User: Which surface of this bacterial polyketide cyclase does the 64-residue minibinder cover? Here are the two sequences.
Target: MIVNVHARTLQADLDAAGALLDGLSSDDDRLWPSDRWPAQRLDRPLGQGATGGHGPIRYTVEAYQPGRAVTFRFDPSVGLRGTHAFEVSATGPGTVEFRHELTGRPTGAMRLGWPLVWSHLHDALVEDALDNAERILTGAVARPATYSRRVRLLRAQMRRTGRRRTRTVPQAPSATLSGQHR
Starting binder: MRRRRDDDDDDDRRRRRLERALLRRQMVRWGDKGVRKLRREGLSDEDIEEAREWYKNFVDDIFR

Structure prediction before any mutation:
Amino acid sequence: MIVNVHARTLQADLDAAGALLDGLSSDDDRLWPSDRWPAQRLDRPLGQGATGGHGPIRYTVEAYQPGRAVTFRFDPSVGLRGTHAFEVSATGPGTVEFRHELTGRPTGAMRLGWPLVWSHLHDALVEDALDNAERILTGAVARPATYSRRVRLLRAQMRRTGRRRTRTVPQAPSATLSGQHR
Amino acid sequence: MRRRRDDDDDDDRRRRRLERALLRRQMVRWGDKGVRKLRREGLSDEDIEEAREWYKNFVDDIFR
């Protein structure tokens, strides 16, 4: 069972943090780090049943509490039986926690794919998202996220492969999962 | 080595090719370590082979 948690305690208003969360997948999405990672897209606005994902990672909104939390359930094709979620909560006067949690069981090839590839890309993407939240809500980022050598390698090679595939043929085998960035 | 435009381009291309080969080899080593971990965790040979084959295809694809 995977339990992956990222969180940031921010000097910010809960309603402002909630408004940022509510913008996920919209044209005004300022939380998801689309400048560095595949954009999050859904077939309709946030709400139960909205379906889409980022890059090859597919999921459906399982639950949505406006201004507070959204839970995405992975499509079986992803190879993770579980969810990922954003949540904001008050932790004191003028203080919030902005949190992302992924829980799930890897199936099949994801038993290598998660520890060797996807967990590293996931951690980097989420920390970039939390940097966005911190920047928007507080005006600065105290410790900007940095990429490990593995993440740098994976991103560089996956971006190279994504450009070639777009030019020549339909989608190649499933080895081109999330983490591609244009 | 005298630096002409064509010589510089060839040297850069050769260096990038060597760098990619070394990086690919590193990813193969990570895969070997991952497989050993799965064996220690008790996965069957069949499940390990499925995961190994996927990972090999993944590496082949991103270095194509």
């Amino acid at each position: 069972m995977i339990v992956n948690v990222h969180a940031r305690t921010l000097q910010a208003d809960l309603d402002a943090a909630g408004a940022l969360l509510d913008g996920l997948s919209s044209d005004d999405d300022r939380l998801w780090p689309s400048d560095r990672w595949p954009a999050q897209r859904l077939d309709r606005p946030l709400g139960q049943g909205a379906t889409g994902g980022h890059g090859p990672i597919r999921y459906t909104v399982e639950a949505y509490q406006p201004g507070r939390a959204v839970t995405f359930r992975f499509d079986p094709s992803v190879g993770l039986r579980g969810t990922h979620a954003f949540e904001v909560s008050a932790t004191g006067p003028g203080t919030v926690e902005f949190r992302h949690e992924l829980t799930g069981r890897p199936t099949g090839a994801m038993r290598l794919g998660w520890p060797l590839v996807w967990s590293h890309l996931h951690d980097a993407l989420v920390e970039d998202a939390l940097d966005n939240a911190e920047r928007i809500l507080t005006g600065a980022v105290a410790r900007p996220a940095t990429y490990s050598r593995r993440v740098r390698l994976l991103r560089a090679q996956m971006r190279r492969t994504g450009r070639r595939r777009t030019r020549t043929v339909p989608q190649a085998p499933s080895a081109t999962l999330s983490g591609q960035h244009r | 080595m005298r630096r002409r435009r064509d010589d510089d381009d060839d040297d850069d291309r050769r260096r990038r090719r060597l760098e990619r080969a070394l990086l690919r080899r590193q990813m193969v080593r990570w895969g070997d370590k991952g497989v050993r971990k799965l064996r220690r965790e008790g996965l069957s040979d069949e499940d390990i082979e499925e995961a190994r084959e996927w990972y090999k295809n993944f590496v082949d694809d991103i270095f194509r």

Expert: It covers mainly two helical stretches of the target. One, from Ala109 to Trp118, offers small and greasy residues, including Leu112, Gly113, Leu116 and Val117. The other, from Arg149 to Arg160, mixes Leu153 and Leu154 with arginines and Gln157. The binder answers with two helices: Leu23, Met27 and Trp30 on the first, and Ala51, Trp54, Tyr55, Phe58, Ile62 and Phe63 on the second. The structures come from computation, and so does every verdict on whether a change helps, harms or preserves binding; nothing here is measured.

User: Start at the binder's first residue, in a loop. Does the Met1 to Asp variant gain or lose affinity for the target?

Expert: Neither; its predicted affinity is about the same, and the baseline stays as it is. Met1 has no steady contact with the target, and neither does Asp1. A side chain that meets nothing probably has little to gain or lose.

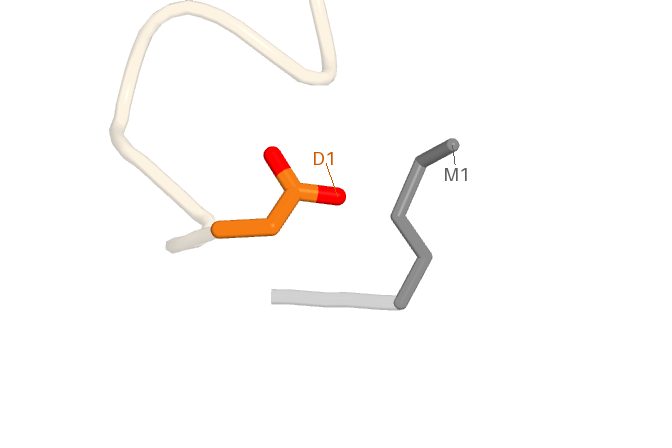
Close-up of Met1 to Asp, with the old side chain gray and the new one orange; target residues are blue in these views, but none is close enough to draw here. In every panel, a dashed line is a polar contact in that particular model; the text goes by what most predictions agree on, which may be fewer bonds.

User: Now helix 2 of the binder. Does Tyr55 to Asp improve complementarity with the target?

Expert: No, binding is predicted to be far worse, so Tyr55 stays. In the baseline its ring packs against the target's Leu116. With Asp55 the model no longer places the binder reliably, so there are no new contacts to compare. The likely reason is that a small, charged side chain is a poor substitute for an aromatic ring beside leucine.

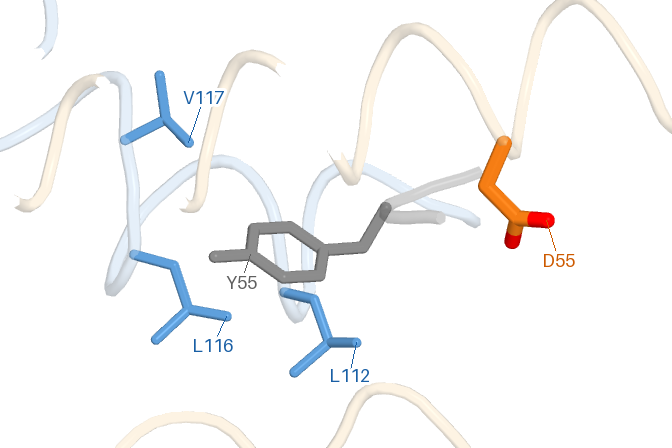
Close-up of Tyr55 to Asp, with the target's Leu112, Leu116 and Val117.

User: Ala51 is on the same helix. Is the Ala51 to Glu variant a weaker or stronger partner?

Expert: Much weaker, by prediction, and the change is dropped. Ala51 rests against the target's Leu112. With Glu51 the predicted placement again becomes unreliable. Glu is both larger and charged, and either property could plausibly disturb a spot where a small, greasy residue sits against leucine.

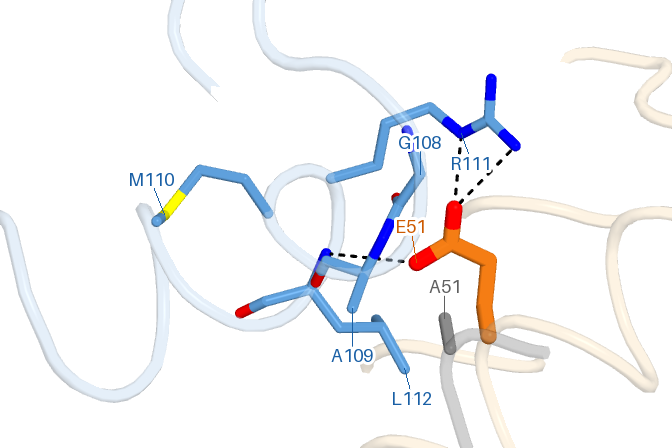
Close-up of Ala51 to Glu, with the target's Gly108, Ala109, Met110, Arg111 and Leu112.

User: Near the end of helix 2, Ile62 becomes Leu. Does the binder become less sticky toward the target?

Expert: No, it is predicted to become much stickier, and Ile62 to Leu joins the baseline. Ile62 packs on the target's Gln157, and its backbone hydrogen-bonds to Thr161. Leu62 keeps both contacts and adds Met158. The binder also shifts: Trp30 gains Arg149 and Val35 gains Leu116, while Leu43 loses Arg111 and Trp54 loses Ala109. Leu is as greasy as Ile but differently branched, which may let it reach Met158 and suit the new placement.

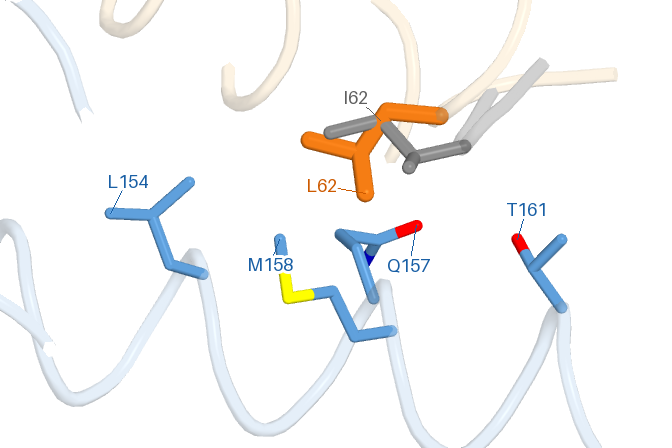
Close-up of Ile62 to Leu, with the target's Leu154, Gln157, Met158 and Thr161.

User: What outcome for binding would you anticipate from Asp10 to Pro, early in helix 1?

Expert: Essentially no change is predicted, and the baseline keeps Asp10. Neither residue has a steady contact with the target. Proline often disturbs helices, but any such effect here seems not to reach the interface.

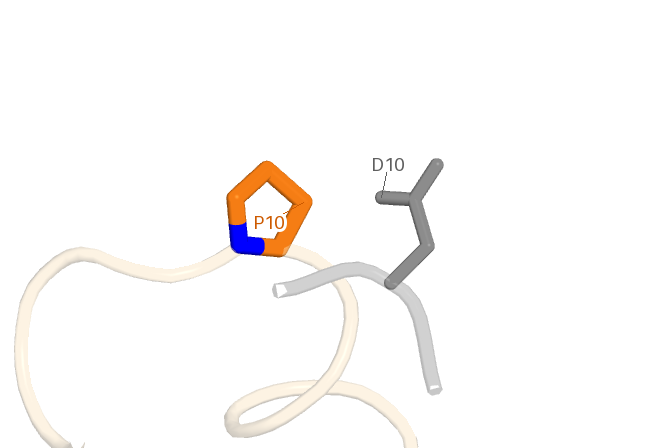
Close-up of Asp10 to Pro, with no target residue close enough to draw.

User: Explain how Arg20 to Asp, on helix 1, together with Glu46 to Ala, on helix 2, changes binding.

Expert: The pair is predicted to erode it, so neither change is kept. Arg20 packs on the target's Arg160 despite their like charges; Asp20 makes only a marginal contact with Gln157. Position 46 has no steady contact before or after. The binder also shifts, and Trp30 loses Arg149 and Leu153. That lost packing may outweigh the relief of like charges, but this variant cannot separate the two changes.

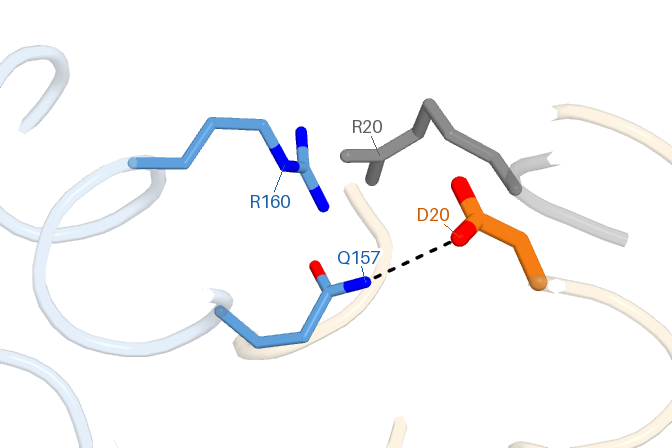
Close-up of Arg20 to Asp, with the target's Gln157 and Arg160.

User: Next, Tyr55 to Gln is combined with Leu62 back to Ile. Does this variant gain or lose affinity?

Expert: It loses a great deal of predicted affinity, and the baseline keeps Tyr55 and Leu62. Tyr55 now packs on both Leu116 and Val117 of the target, while Leu62 holds Gln157 and Met158. The variant has no reliable placement. Gln lacks an aromatic ring, which may hurt, but undoing the helpful Leu62 could itself account for a large loss, so the blame stays shared.

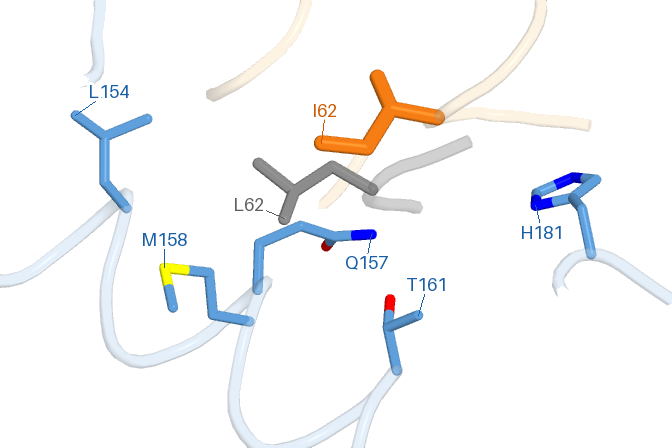
Close-up of Leu62 to Ile, with the target's Leu154, Gln157, Met158, Thr161 and His181.

User: Do Trp54 to Tyr, on helix 2, and Arg64 to Tyr, at the binder's end, improve complementarity when made together?

Expert: No, binding is predicted to be far worse, and both are dropped. Trp54 packs on the target's Gly113, Leu116 and Val117, whereas Tyr54 touches only Ala109. At position 64 the backbone hydrogen bond to Arg164 survives. The smaller ring at 54 may cover less of the greasy surface, though the pair leaves each change's share open.

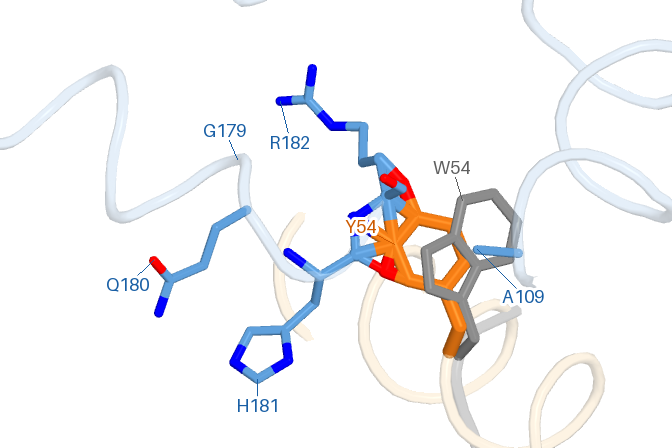
Close-up of Trp54 to Tyr, with the target's Ala109, Gly179, Gln180, His181 and Arg182.

User: Is the variant with Glu50 to Asn and Phe63 to Ala, both on helix 2, a weaker or stronger partner?

Expert: Much weaker, it is predicted, and the baseline is unchanged. Glu50 forms a salt bridge with the target's Arg111 and packs on Leu112; Phe63 packs on Gln157. Asn50 and Ala63 have no steady contacts. Losing a charge partner and an aromatic ring fits the decline, but nothing here shows which matters more.

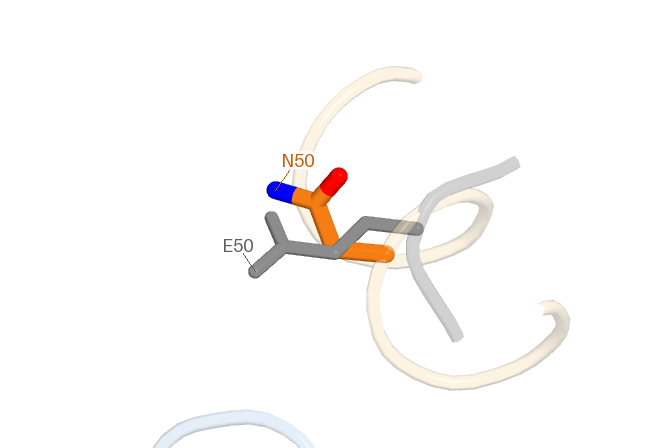
Close-up of Glu50 to Asn, with no target residue close enough to draw.

User: Take Arg64 to Ala alone. Does the binder become less sticky toward the target?

Expert: Yes, much less sticky by prediction, so Arg64 stays. This is puzzling: Arg64 sits near the target's Arg164, a like charge, and Ala64 removes that clash while keeping the backbone hydrogen bond. The binder shifts, with Trp30 losing Arg149 and Leu153 while Trp54 gains Ala109. The contacts do not really explain so large a loss.

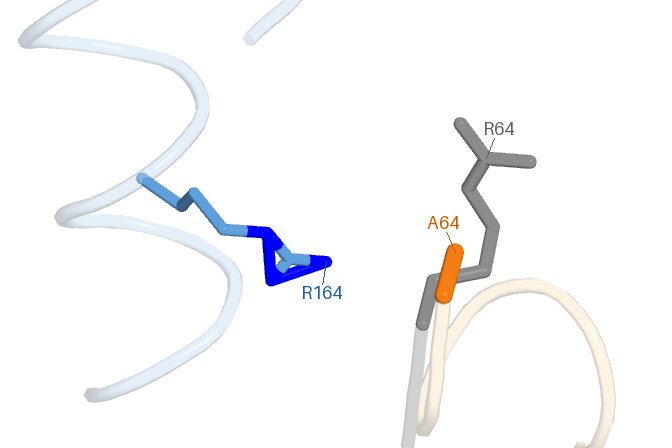
Close-up of Arg64 to Ala, with the target's Arg164.

User: And Arg20 to Asp by itself: what outcome would you anticipate?

Expert: A decline is predicted, and Arg20 remains in the baseline. So the earlier loss does not need the change at Glu46. Asp20 now forms a salt bridge with the target's Arg160, yet Met27 loses Leu153 and Trp30 loses Arg149 and Leu153. One new charge pair may not repay that lost packing.

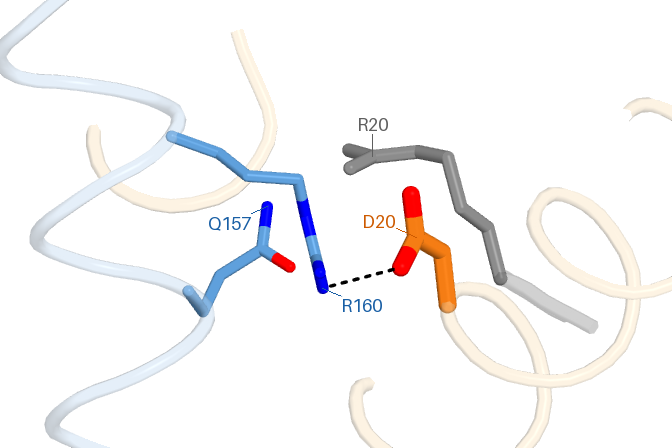
Close-up of Arg20 to Asp made alone, with the target's Gln157 and Arg160.

User: Explain how Arg20 to Asp combined with Trp30 to Glu, both on helix 1, changes binding.

Expert: The pair is predicted to boost it, and both changes join the baseline. Trp30 packs on the target's Arg149, Arg150 and Leu153. Glu30 gives up that packing for a salt bridge with Arg150, while Asp20 pairs with Arg149, as does the binder's own Glu19. Met27 loses Leu153 and Leu154. Since Asp20 alone does worse, Glu30 appears to help once Asp20 is present, probably by matching acid to the target's arginines. Glu30 without Asp20 is untested.

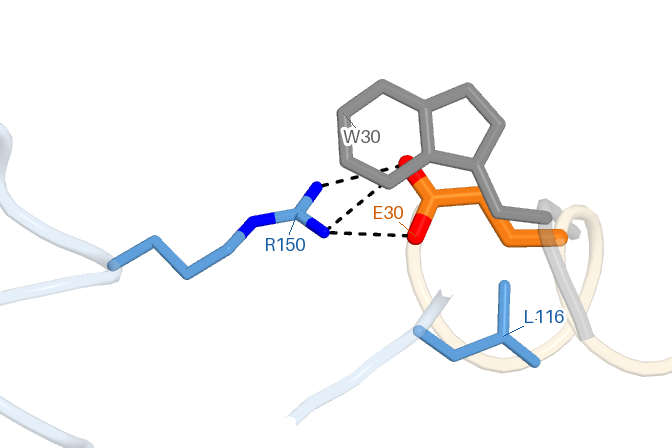
Close-up of Trp30 to Glu, with the target's Leu116 and Arg150.

User: Does the variant with Met27 to Glu, on helix 1, and Phe58 to Val, on helix 2, gain or lose affinity?

Expert: It loses much of its predicted affinity, and neither change is kept. Met27 makes only marginal contact with Leu116 and Arg150 of the target, while Phe58 packs on Val117 and Leu154. The variant has no reliable placement. Val is greasy but smaller than Phe, so it may leave the target's greasy patch underfilled; still, the two changes are not separated.

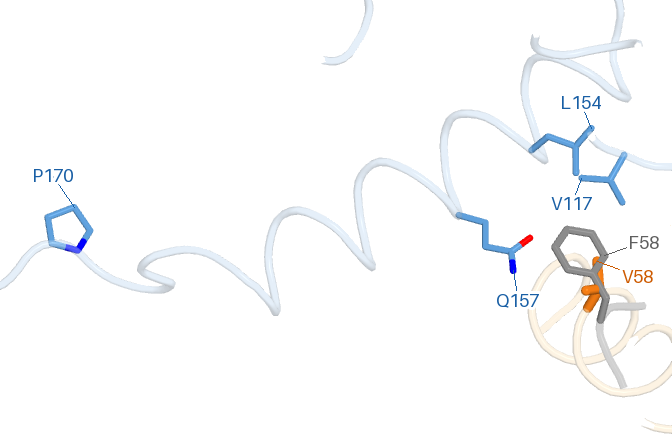
Close-up of Phe58 to Val, with the target's Val117, Leu154, Gln157 and Pro170.

User: Back to the start of the chain. Do Met1 to Asp and Arg2 to Asp together improve complementarity?

Expert: No, predicted binding is about the same, and the baseline stays put. Neither position has a steady contact before or after, so even reversing the charge at position 2 probably goes unnoticed.

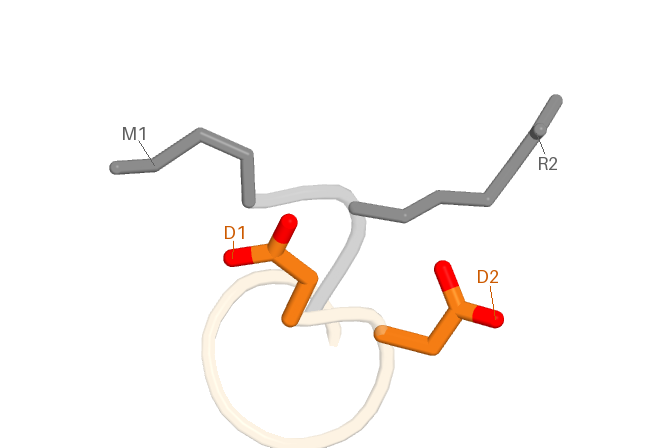
Close-up of Met1 to Asp and Arg2 to Asp, with no target residue close enough to draw.

User: Is the Trp54 to Arg variant a weaker or stronger partner for the target?

Expert: Weaker, by prediction, and Trp54 stays. In the current baseline Trp54 packs on the target's Ala109, Gly113 and Val117; Arg54 keeps only Ala109. Glu50 also loses its contact with Gly108. A charged, non-aromatic chain is probably a poorer match for this greasy surface.

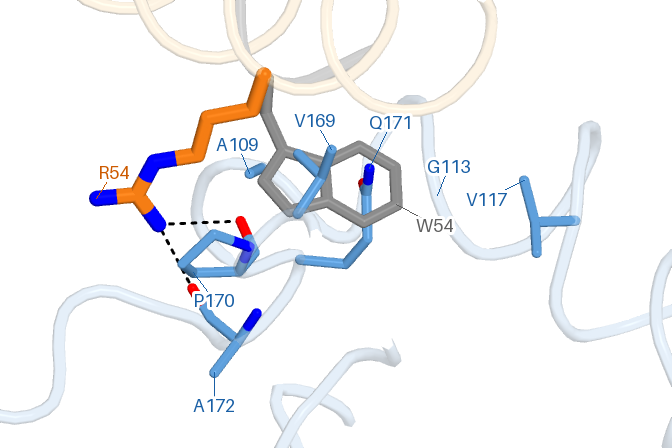
Close-up of Trp54 to Arg, with the target's Ala109, Gly113, Val117, Val169, Pro170, Gln171 and Ala172.

User: With Met1 to Asp alone in this newer baseline, does the binder become less sticky?

Expert: No, about equally sticky by prediction, and Met1 is retained. Position 1 still has no steady contact with either residue, which fits the earlier result.

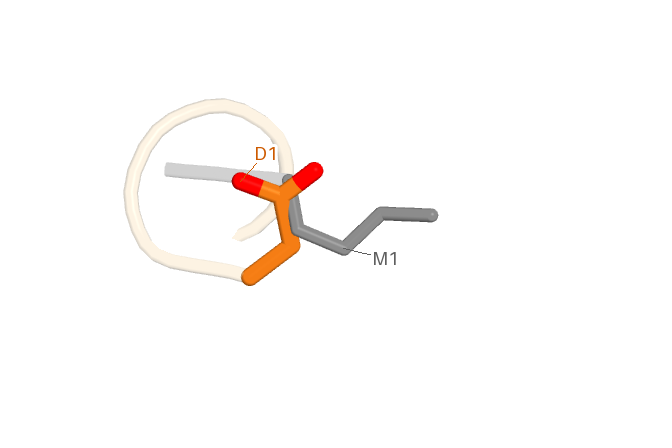
Close-up of Met1 to Asp in the newer baseline, with no target residue close enough to draw.

User: What would you anticipate from Arg2 to Asp with Asp11 to Ala, both on helix 1?

Expert: Essentially no change is predicted, and the baseline stands. Both positions lack steady contacts before and after, so their charges probably matter little to the interface.

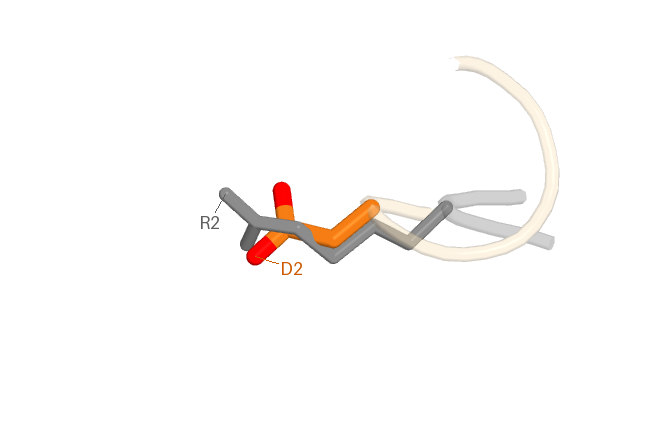
Close-up of Arg2 to Asp, with no target residue close enough to draw.

User: Which design is best overall, then?

Expert: The one carrying Arg20 to Asp, Trp30 to Glu and Ile62 to Leu, which is predicted to bind far better than the starting binder.
Best design: MRRRRDDDDDDDRRRRRLEDALLRRQMVREGDKGVRKLRREGLSDEDIEEAREWYKNFVDDLFR

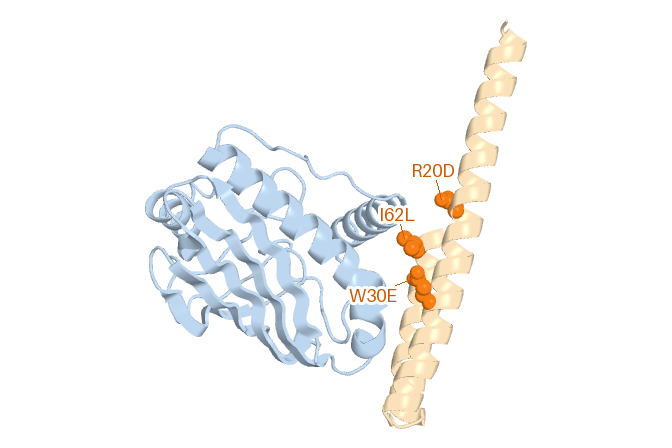
The whole complex, with the target pale blue, the binder pale orange and the side chains that differ from the start shown as orange spheres.

User: What does this target want from a binder?

Expert: The predictions favor a greasy, well-fitted second helix. Tyr55 should stay aromatic, since Asp there is costly, and Ala51 should stay small and uncharged against Leu112. Trp54 suits the surface around Ala109, Gly113 and Val117 better than Arg does. Leu62 is preferred over Ile. Phe58, Phe63 and Glu50 look worth keeping, though each was changed only alongside another residue.

On the first helix, acids suit the target's Arg149 and Arg150, but as a set: Asp20 helps with Glu30, not alone. Arg64 is best left in place, for reasons the contacts do not reveal. Positions 1, 2, 10 and 11 tolerate the changes tried and offer little leverage. Above all, the predictions advise against putting charge into the greasy patch, or judging a new salt bridge without checking what packing it costs.